The binder covered a largely helical surface of the S23 ribosomal protein from Bacteroidota, where the N-terminal segment lies beside the C-terminal helix and charged side chains border a hydrophobic patch. All structures and outcomes described here were computed, and none was measured in an experiment.

Target sequence: MQNYKDLIVWQKSHLLILDIYRIARKFPKEEQYILTSQLKRACLSVVLNIVEGCGKYTDADTANFFQTSLGSIQETEYCLLLSKELEYINTEEYTQLEKSTGAIKGMLIALIKRIRDRSN

Starting minibinder: MTEEEKKARSQELIQGIEDLIAAIDDVEDIDELGDIYADAQFALEELYDIASPEDLQAGKERAQDALEEGDEWLDEFGDEYLERKRRRR

Predicted starting complex, target first:
């Protein structure tokens, strides 16, 4: 089992979190306990579930944590879309984040499939 | 596995990651990029189990190269992909 820092999906997800925390600084104060909080929790959950899955003994457990991470990246995507439609982030910022979340989502789907296929 | 078999397999895995990097030139969407990343990660996982320290390091470097090449693809072609996706119903 690899060190999670050697995982490509971790590396991309870590950079995403840094970007999200940076852009969230400019969100309106009234969102502090609503959208801003939800966005940060969702994106952090992506990485934490990857890290926890990396530490599991069985492929089934690893895949289950990566599946939870996949749910969290989808929640992150929605929060970012909402942030863009509320004009808290501009189109250029949103497009770069959309590329990042898309790549992470695609990789999680592919990893989960391969892990589950390996155990068959 | 014998040490000779481990060495041969390690070189095959490293070459596989190099081939994946080259395949990024032909990627047409983000899902294909995700598949390439996953294949590179699985190769690196096997290297972690069987490779000498030198071959593991080489594999890690090739995997990092794949990540960088994928980022270049996203920068160059990601806007076209996302625009095409937005036009679909």
């Amino acid at each position: 089992m690899q060190n999670y820092k050697d995982l490509i999906v971790w590396q991309k997800s870590h950079l995403l979190i840094l970007d999200i925390y940076r852009i969230a600084r400019k969100f309106p104060k009234e969102e502090q306990y609503i959208l801003t909080s939800q966005l940060k929790r969702a994106c952090l959950s992506v990485v934490l579930n990857i890290v926890e899955g990396c530490g599991k003994y069985t492929d089934a457990d690893t895949a289950n944590f990566f599946q939870t991470s996949l749910g969290s990246i989808q929640e992150t995507e929605y929060c970012l879309l909402l942030s863009k439609e509320l004009e808290y982030i501009n189109t250029e910022e949103y497009t770069q984040l959309e590329k990042s979340t898309g790549a992470i989502k695609g990789m999680l789907i592919a990893l989960i499939k391969r892990i589950r296929d390996r155990s068959n | 596995m014998t040490e000779e078999e481990k060495k041969a397999r390690s070189q095959e895995l490293i070459q596989g990651i190099e081939d994946l990097i080259a395949a990024i030139d032909d990627v047409e969407d983000i899902d294909e990029l995700g598949d390439i990343y996953a294949d590179a990660q699985f190769a690196l996982e096997e290297l972690y189990d069987i490779a000498s320290p030198e071959d593991l390091q080489a594999g890690k470097e090739r995997a990092q190269d794949a990540l960088e090449e994928g980022d270049e693809w996203l920068d160059e072609f990601g806007d076209e992909y996302l625009e095409r996706k937005r036009r679909r119903r």

The 89-residue binder met this surface with its second and third helices. Each step made two changes to the parent sequence, the best design up to that point, and was compared with it. Changed residues belong to the binder, and the partners they touched belong to the target.

## Step 1: Asp71Tyr and Arg86Val

In helix 3, Asp71 formed a salt bridge with target Lys12, and Arg86 with Glu98. The predicted effect of replacing them was strongly negative. The variant could not be placed reliably on the target, so its contacts are unknown; losing both charge pairs is a plausible cause.

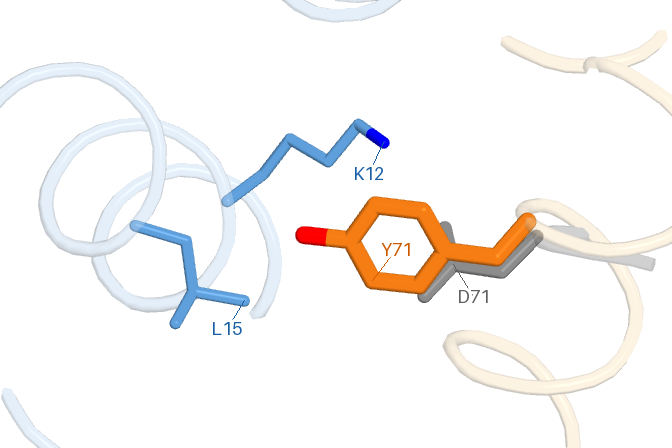
Asp71Tyr near target Lys12 and Leu15, with the old side chain gray, the new one orange and target residues blue. Here and below, any dashes link polar atoms that lie close in one sampled model; the text goes by what most predictions agree on, which may be fewer bonds.

## Step 2: Asp35Glu and Phe42Met

In helix 2, Asp35 paired with target Arg114, while Phe42 lay against Leu111, Arg114, Ile115 and Arg118. The changes had a positive predicted effect, and both were carried forward. Glu35 kept the salt bridge, and Met42 touched only the arginines. Longer reach or greater flexibility may have suited these long target side chains.

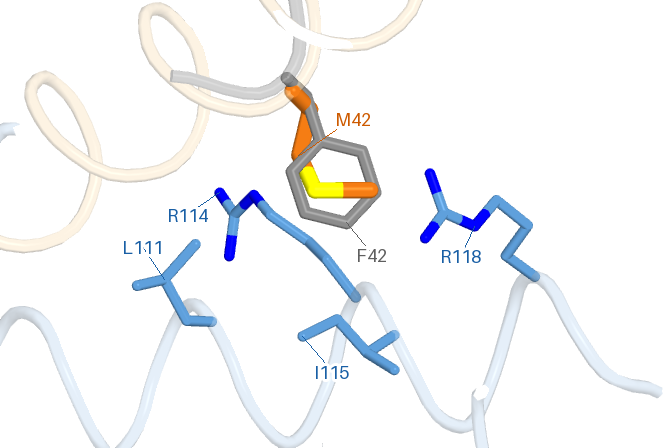
Phe42Met beside target Leu111, Arg114, Ile115 and Arg118.

## Step 3: Tyr37Phe and Tyr48Gln

Tyr37 rested on target Ile8, Lys12 and Met107, and Tyr48 hydrogen-bonded to Asp6. The predicted effect was neutral, leaving the parent sequence in place. Phe37 kept the same partners, whereas Gln48 only grazed Gln2 and Asp6. Neither hydroxyl appeared essential.

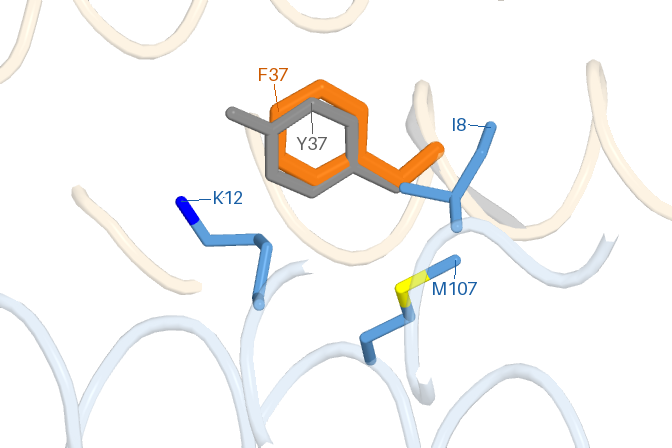
Tyr37Phe with target Ile8, Lys12 and Met107.

## Step 4: Tyr48Ser and Leu74Val

Tyr48 lay against and hydrogen-bonded to target Asp6, and Leu74 shared a backbone hydrogen bond with Lys99. Here the predicted effect was negative. Ser48 lost Asp6, while Val74 kept its bond and leaned on Lys99. Since step 3 had tolerated losing the Asp6 bond, the cost may have come from serine's small size or valine's poor fit to helices.

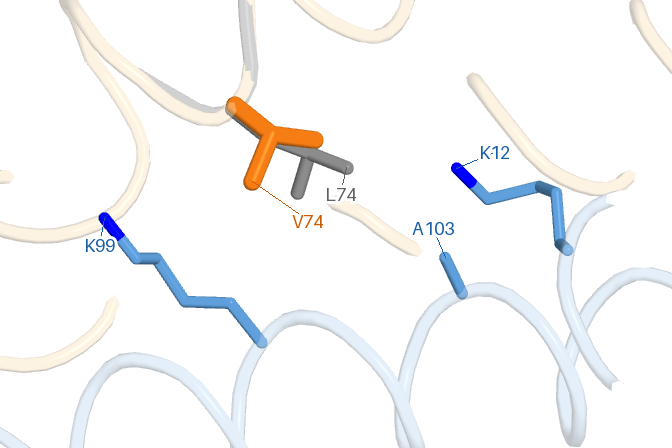
Leu74Val near target Lys12, Lys99 and Ala103.

## Step 5: Ile30Phe and Ala63Val

Ile30 covered target Gly102 and Ala103, and Ala63 scarcely reached Ile8. The predicted effect was positive, and both changes entered the parent sequence. Phe30 lay over Lys99 and Gly102, and Val63 now pressed against Ile8. Added nonpolar contact probably outweighed the loss of a salt bridge between binder Glu45 and target Arg118.

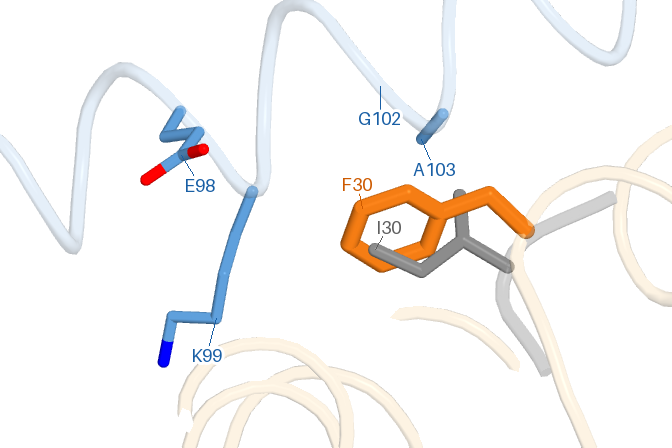
Ile30Phe over target Glu98, Lys99, Gly102 and Ala103.

## Step 6: Glu35Pro and Glu45Val

Glu35 paired with target Arg114, while Glu45 touched Met1 and hydrogen-bonded to Gln2. A strongly negative effect was predicted. Pro35 met Ala110 instead, and Val45 only brushed Gln2 and Arg118. Both sets of polar contacts vanished, and proline may also have distorted helix 2.

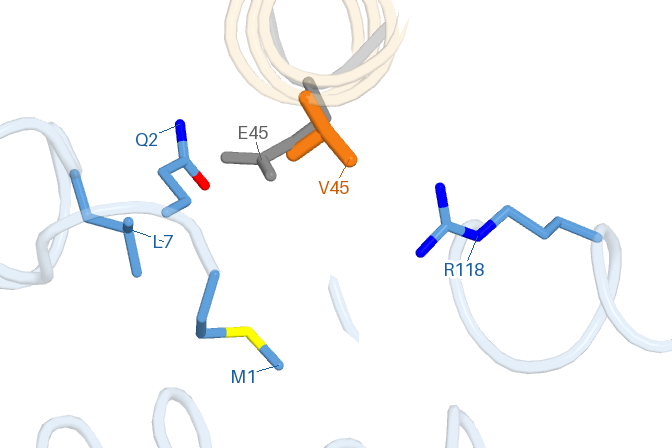
Glu45Val near target Met1, Gln2, Leu7 and Arg118.

## Step 7: Glu45Asp and Asp79Glu

Glu45 engaged target Met1 and Gln2, and Asp79 formed a salt bridge with Lys99. The predicted effect was negligible, and neither change was kept. Asp45 paired with Arg118, Glu79 shifted to Thr95, and binder Asp75 took over the bridge to Lys99. The exchanges apparently balanced.

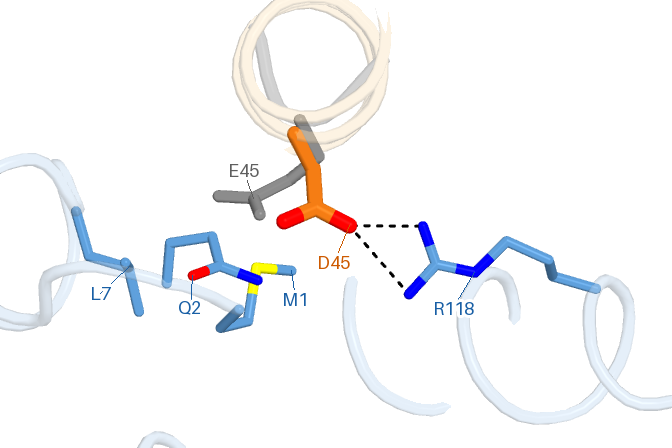
Glu45Asp near target Met1, Gln2, Leu7 and Arg118.

## Step 8: Asp39Lys and Gln64Asp

Asp39 paired with target Arg114, and Gln64 hydrogen-bonded to Gln11. Their replacement had a negative predicted effect. Lys39 set a positive charge against Arg114, and Asp64 found no lasting partner. Repulsion and the lost hydrogen bond could each have contributed.

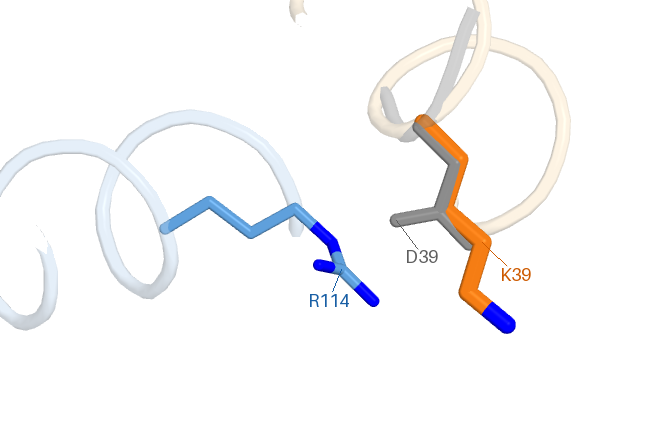
Asp39Lys beside target Arg114.

## Step 9: Gln41Tyr and Leu74Ile

Gln41 touched target Leu7, Met107 and Leu111 and hydrogen-bonded to the Ile8 backbone. Leu74 contacted Ala103 and shared a backbone bond with Lys99. The predicted effect was negative. Tyr41 reached Phe66 but lost Met107 and the Ile8 bond, while Ile74 moved off Ala103. The ring may have been a poor substitute for an amide facing the target backbone.

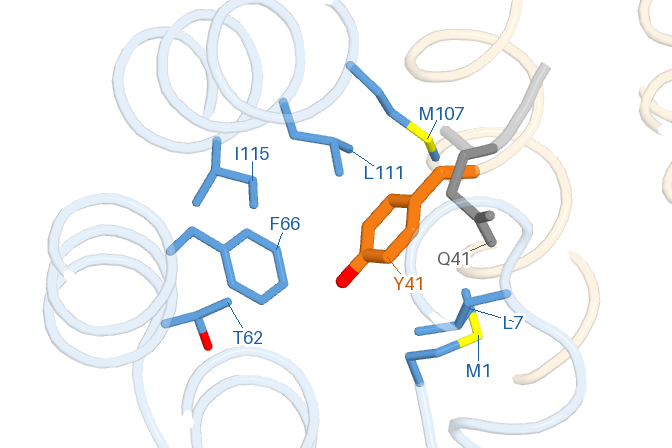
Gln41Tyr among target Leu7, Phe66, Met107 and Leu111.

## Step 10: Leu74Asp and Leu82Tyr

Leu74 adjoined target Lys99 and Ala103, and Leu82 rested on Glu98. The predicted effect proved strongly negative. Asp74 gained a salt bridge with Lys99 but left Ala103, Tyr82 touched Glu98 and Lys99, and binder Phe30 slipped off Gly102. The new charge pair may not have repaid the disturbed nonpolar packing.

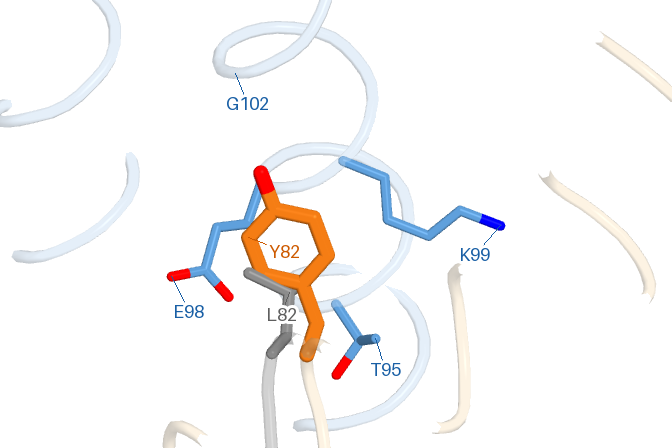
Leu82Tyr near target Thr95, Glu98, Lys99 and Gly102.

## Step 11: Tyr37Trp and Gln41Asn

Tyr37 sat on target Ile8, Lys12 and Met107. Gln41 bonded to the Ile8 backbone amid Leu7, Met107 and Leu111. Together the changes had a positive predicted effect and were carried forward. Trp37 kept the same partners, while Asn41 hydrogen-bonded to Gln2 and the backbones of Asp6 and Ile8. Binder Glu45 also regained its bridge to Arg118. The shorter amide probably fitted the N-terminal segment better, although the larger ring may share the credit.

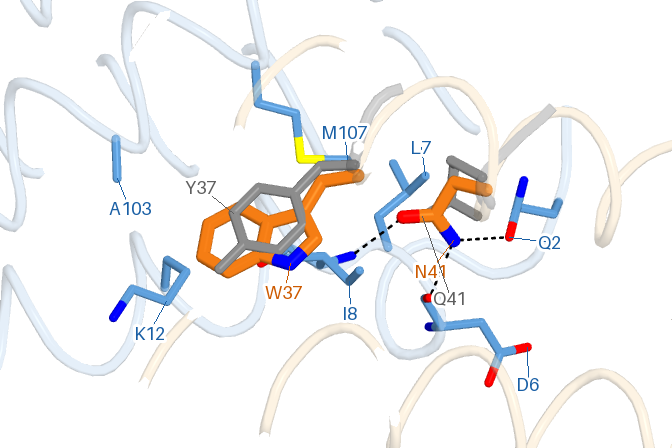
Gln41Asn and Tyr37Trp with target Gln2, Asp6, Leu7, Ile8, Lys12 and Met107.

## Step 12: Glu35Lys and Lys60Glu

Glu35 paired with target Arg114, whereas Lys60 made only glancing contact with Asp6. Reversing both charges had a strongly negative predicted effect. Lys35 gave up the salt bridge and touched Ala110, and Glu60 sat near the like-charged Asp6. Both probably worsened the electrostatic match.

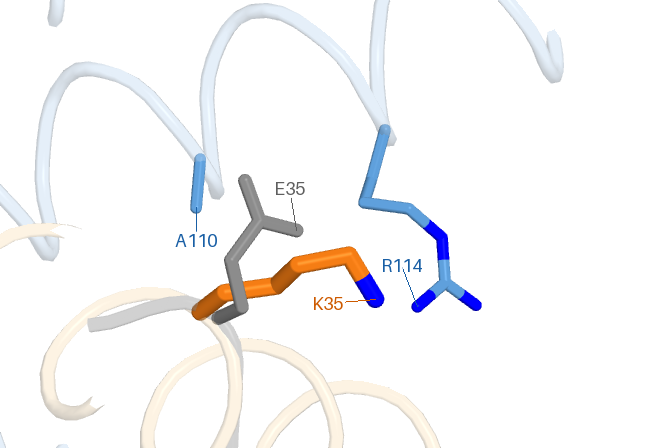
Glu35Lys near target Ala110 and Arg114.

## Step 13: Asn41Val and Gly78Glu

Asn41 hydrogen-bonded to target Gln2, Asp6 and Ile8, and Gly78 hardly met Lys99. The predicted effect was strongly negative. Val41 touched Ile8 and Leu111 but kept only a backbone bond to Gln2. Glu78 gained bonds to Gln96 and Lys99, so the missing amide at position 41 seemed the likelier cause.

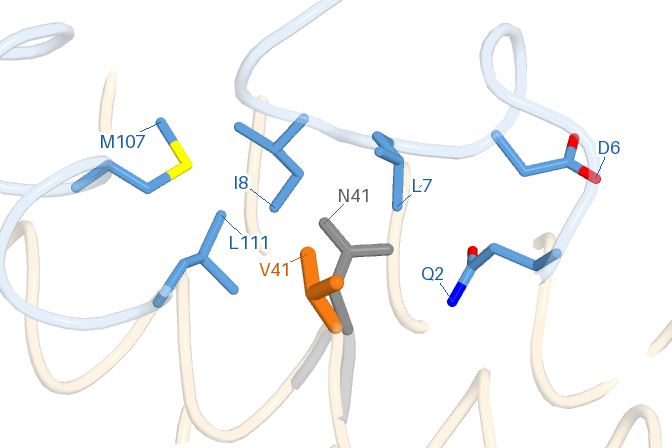
Asn41Val among target Gln2, Asp6, Leu7, Ile8, Met107 and Leu111.

## Step 14: Gln15Lys and Glu45Asp

Gln15, in helix 1, had no persistent target contact, while Glu45 touched Met1 and paired with Arg118. The predicted effect was neutral, and the parent sequence stood. Lys15 stayed clear of the target. Asp45 kept both partners and added a bond to the Gln2 backbone, suggesting that either acid could serve.

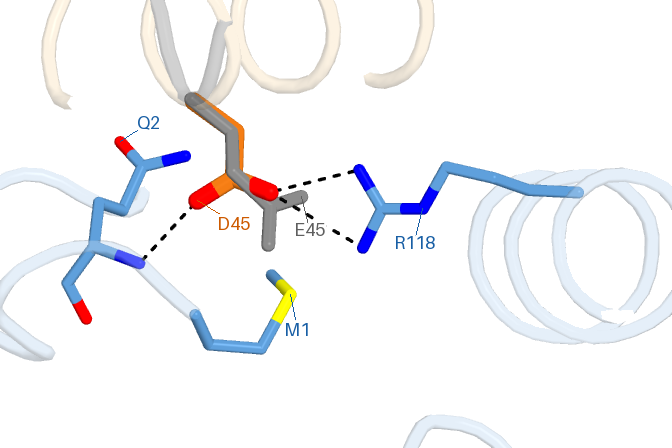
Glu45Asp with target Met1, Gln2 and Arg118.

## Step 15: Ala38Ile and Glu45Arg

Ala38 fitted against target Ala110 and Leu111, and Glu45 paired with Arg118. This pair of changes had a strongly negative predicted effect. Ile38 also reached Met107, Arg45 faced the like-charged Arg118, and binder Glu35 lost its bridge to Arg114. Crowding, repulsion or both may have unsettled helix 2.

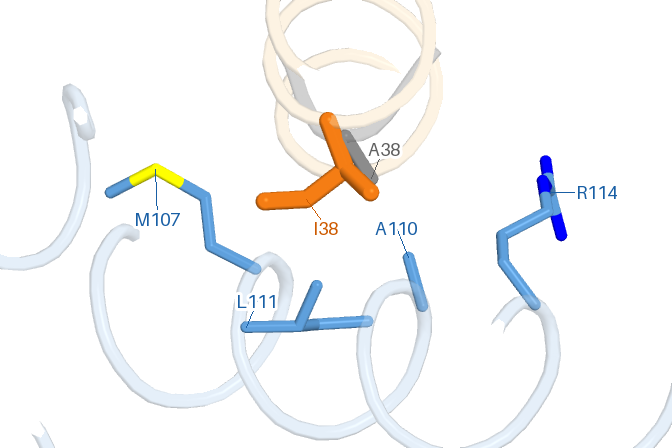
Ala38Ile against target Met107, Ala110, Leu111 and Arg114.

## Step 16: Glu45Asp and Glu69Ala

Glu45 contacted target Met1 and Arg118, and Glu69 had no regular partner. No appreciable effect was predicted, and the changes were dropped. Asp45 behaved as in step 14 and Ala69 remained out of contact, consistent with the acidic charge mattering more than length at position 45.

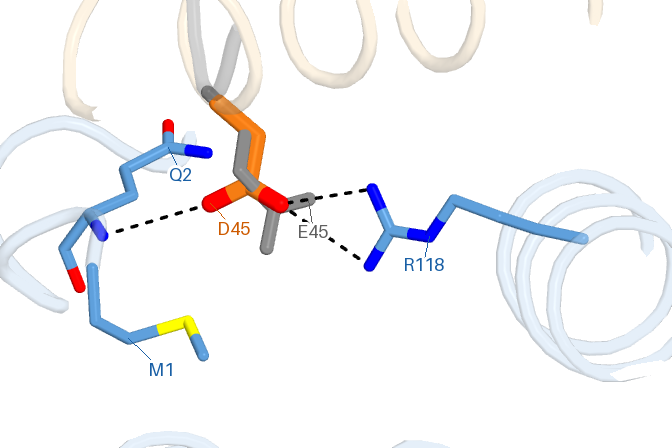
Glu45Asp beside target Met1, Gln2 and Arg118.

## Step 17: Leu74Lys and Arg86Ile

Leu74 touched target Ala103 and shared a backbone bond with Lys99, while Arg86 paired with Glu98. The predicted effect was negative. Lys74 lost that bond and brought its charge near Lys12, and Ile86 lost contact with the target. Either loss, or the added repulsion, could explain the result.

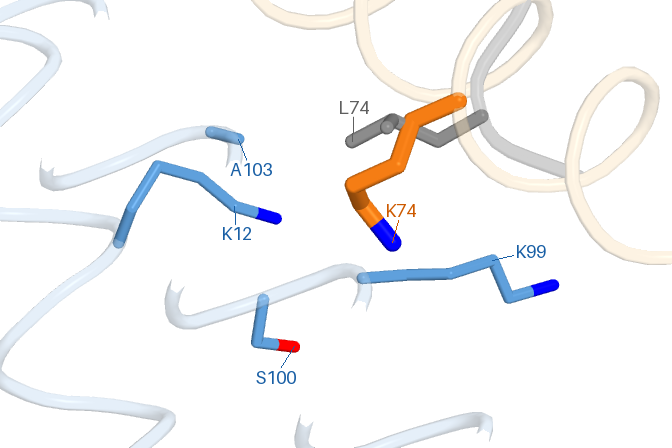
Leu74Lys near target Lys12, Lys99, Ser100 and Ala103.

## Final design

The best design came from step 11 and carried Ile30Phe, Asp35Glu, Tyr37Trp, Gln41Asn, Phe42Met and Ala63Val. It was predicted to be far better than the starting binder, with a confidently modelled interface.

Final sequence: MTEEEKKARSQELIQGIEDLIAAIDDVEDFDELGEIWADANMALEELYDIASPEDLQAGKERVQDALEEGDEWLDEFGDEYLERKRRRR

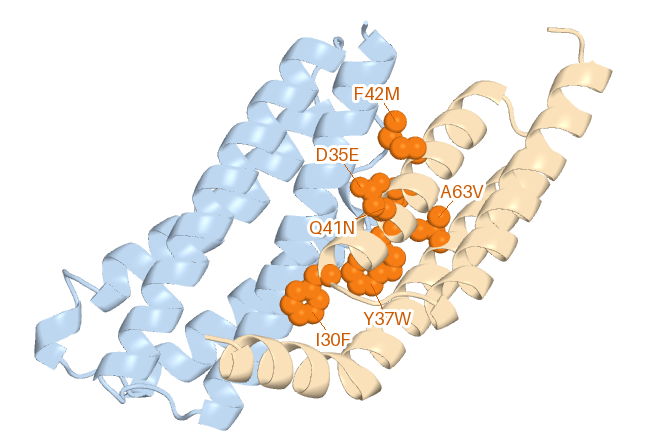
The final complex, with the target pale blue, the binder pale orange and side chains that differ from the start as orange spheres.

## What the predictions favor

Because changes came in pairs, single-position preferences remain inferences. In helix 2, the predictions favored a short amide at binder position 41, bonding to the target's N-terminal segment. Around it they favored aromatic rings at 30, over target Gly102, and at 37, over Ile8, Lys12 and Met107. A small residue suited 38 and a flexible methionine suited 42. Acids at 35 and 39 complemented target Arg114, and either acid at 45 complemented Arg118.

In helix 3, the predictions favored valine at 63 against target Ile8 and leucine at 74 beside Ala103, with Asp71 and Arg86 retained opposite target Lys12 and Glu98. They disfavored variants that placed like charges together, put proline at 35, enlarged position 38, exchanged the amide at 41 for valine or tyrosine, or replaced Leu74.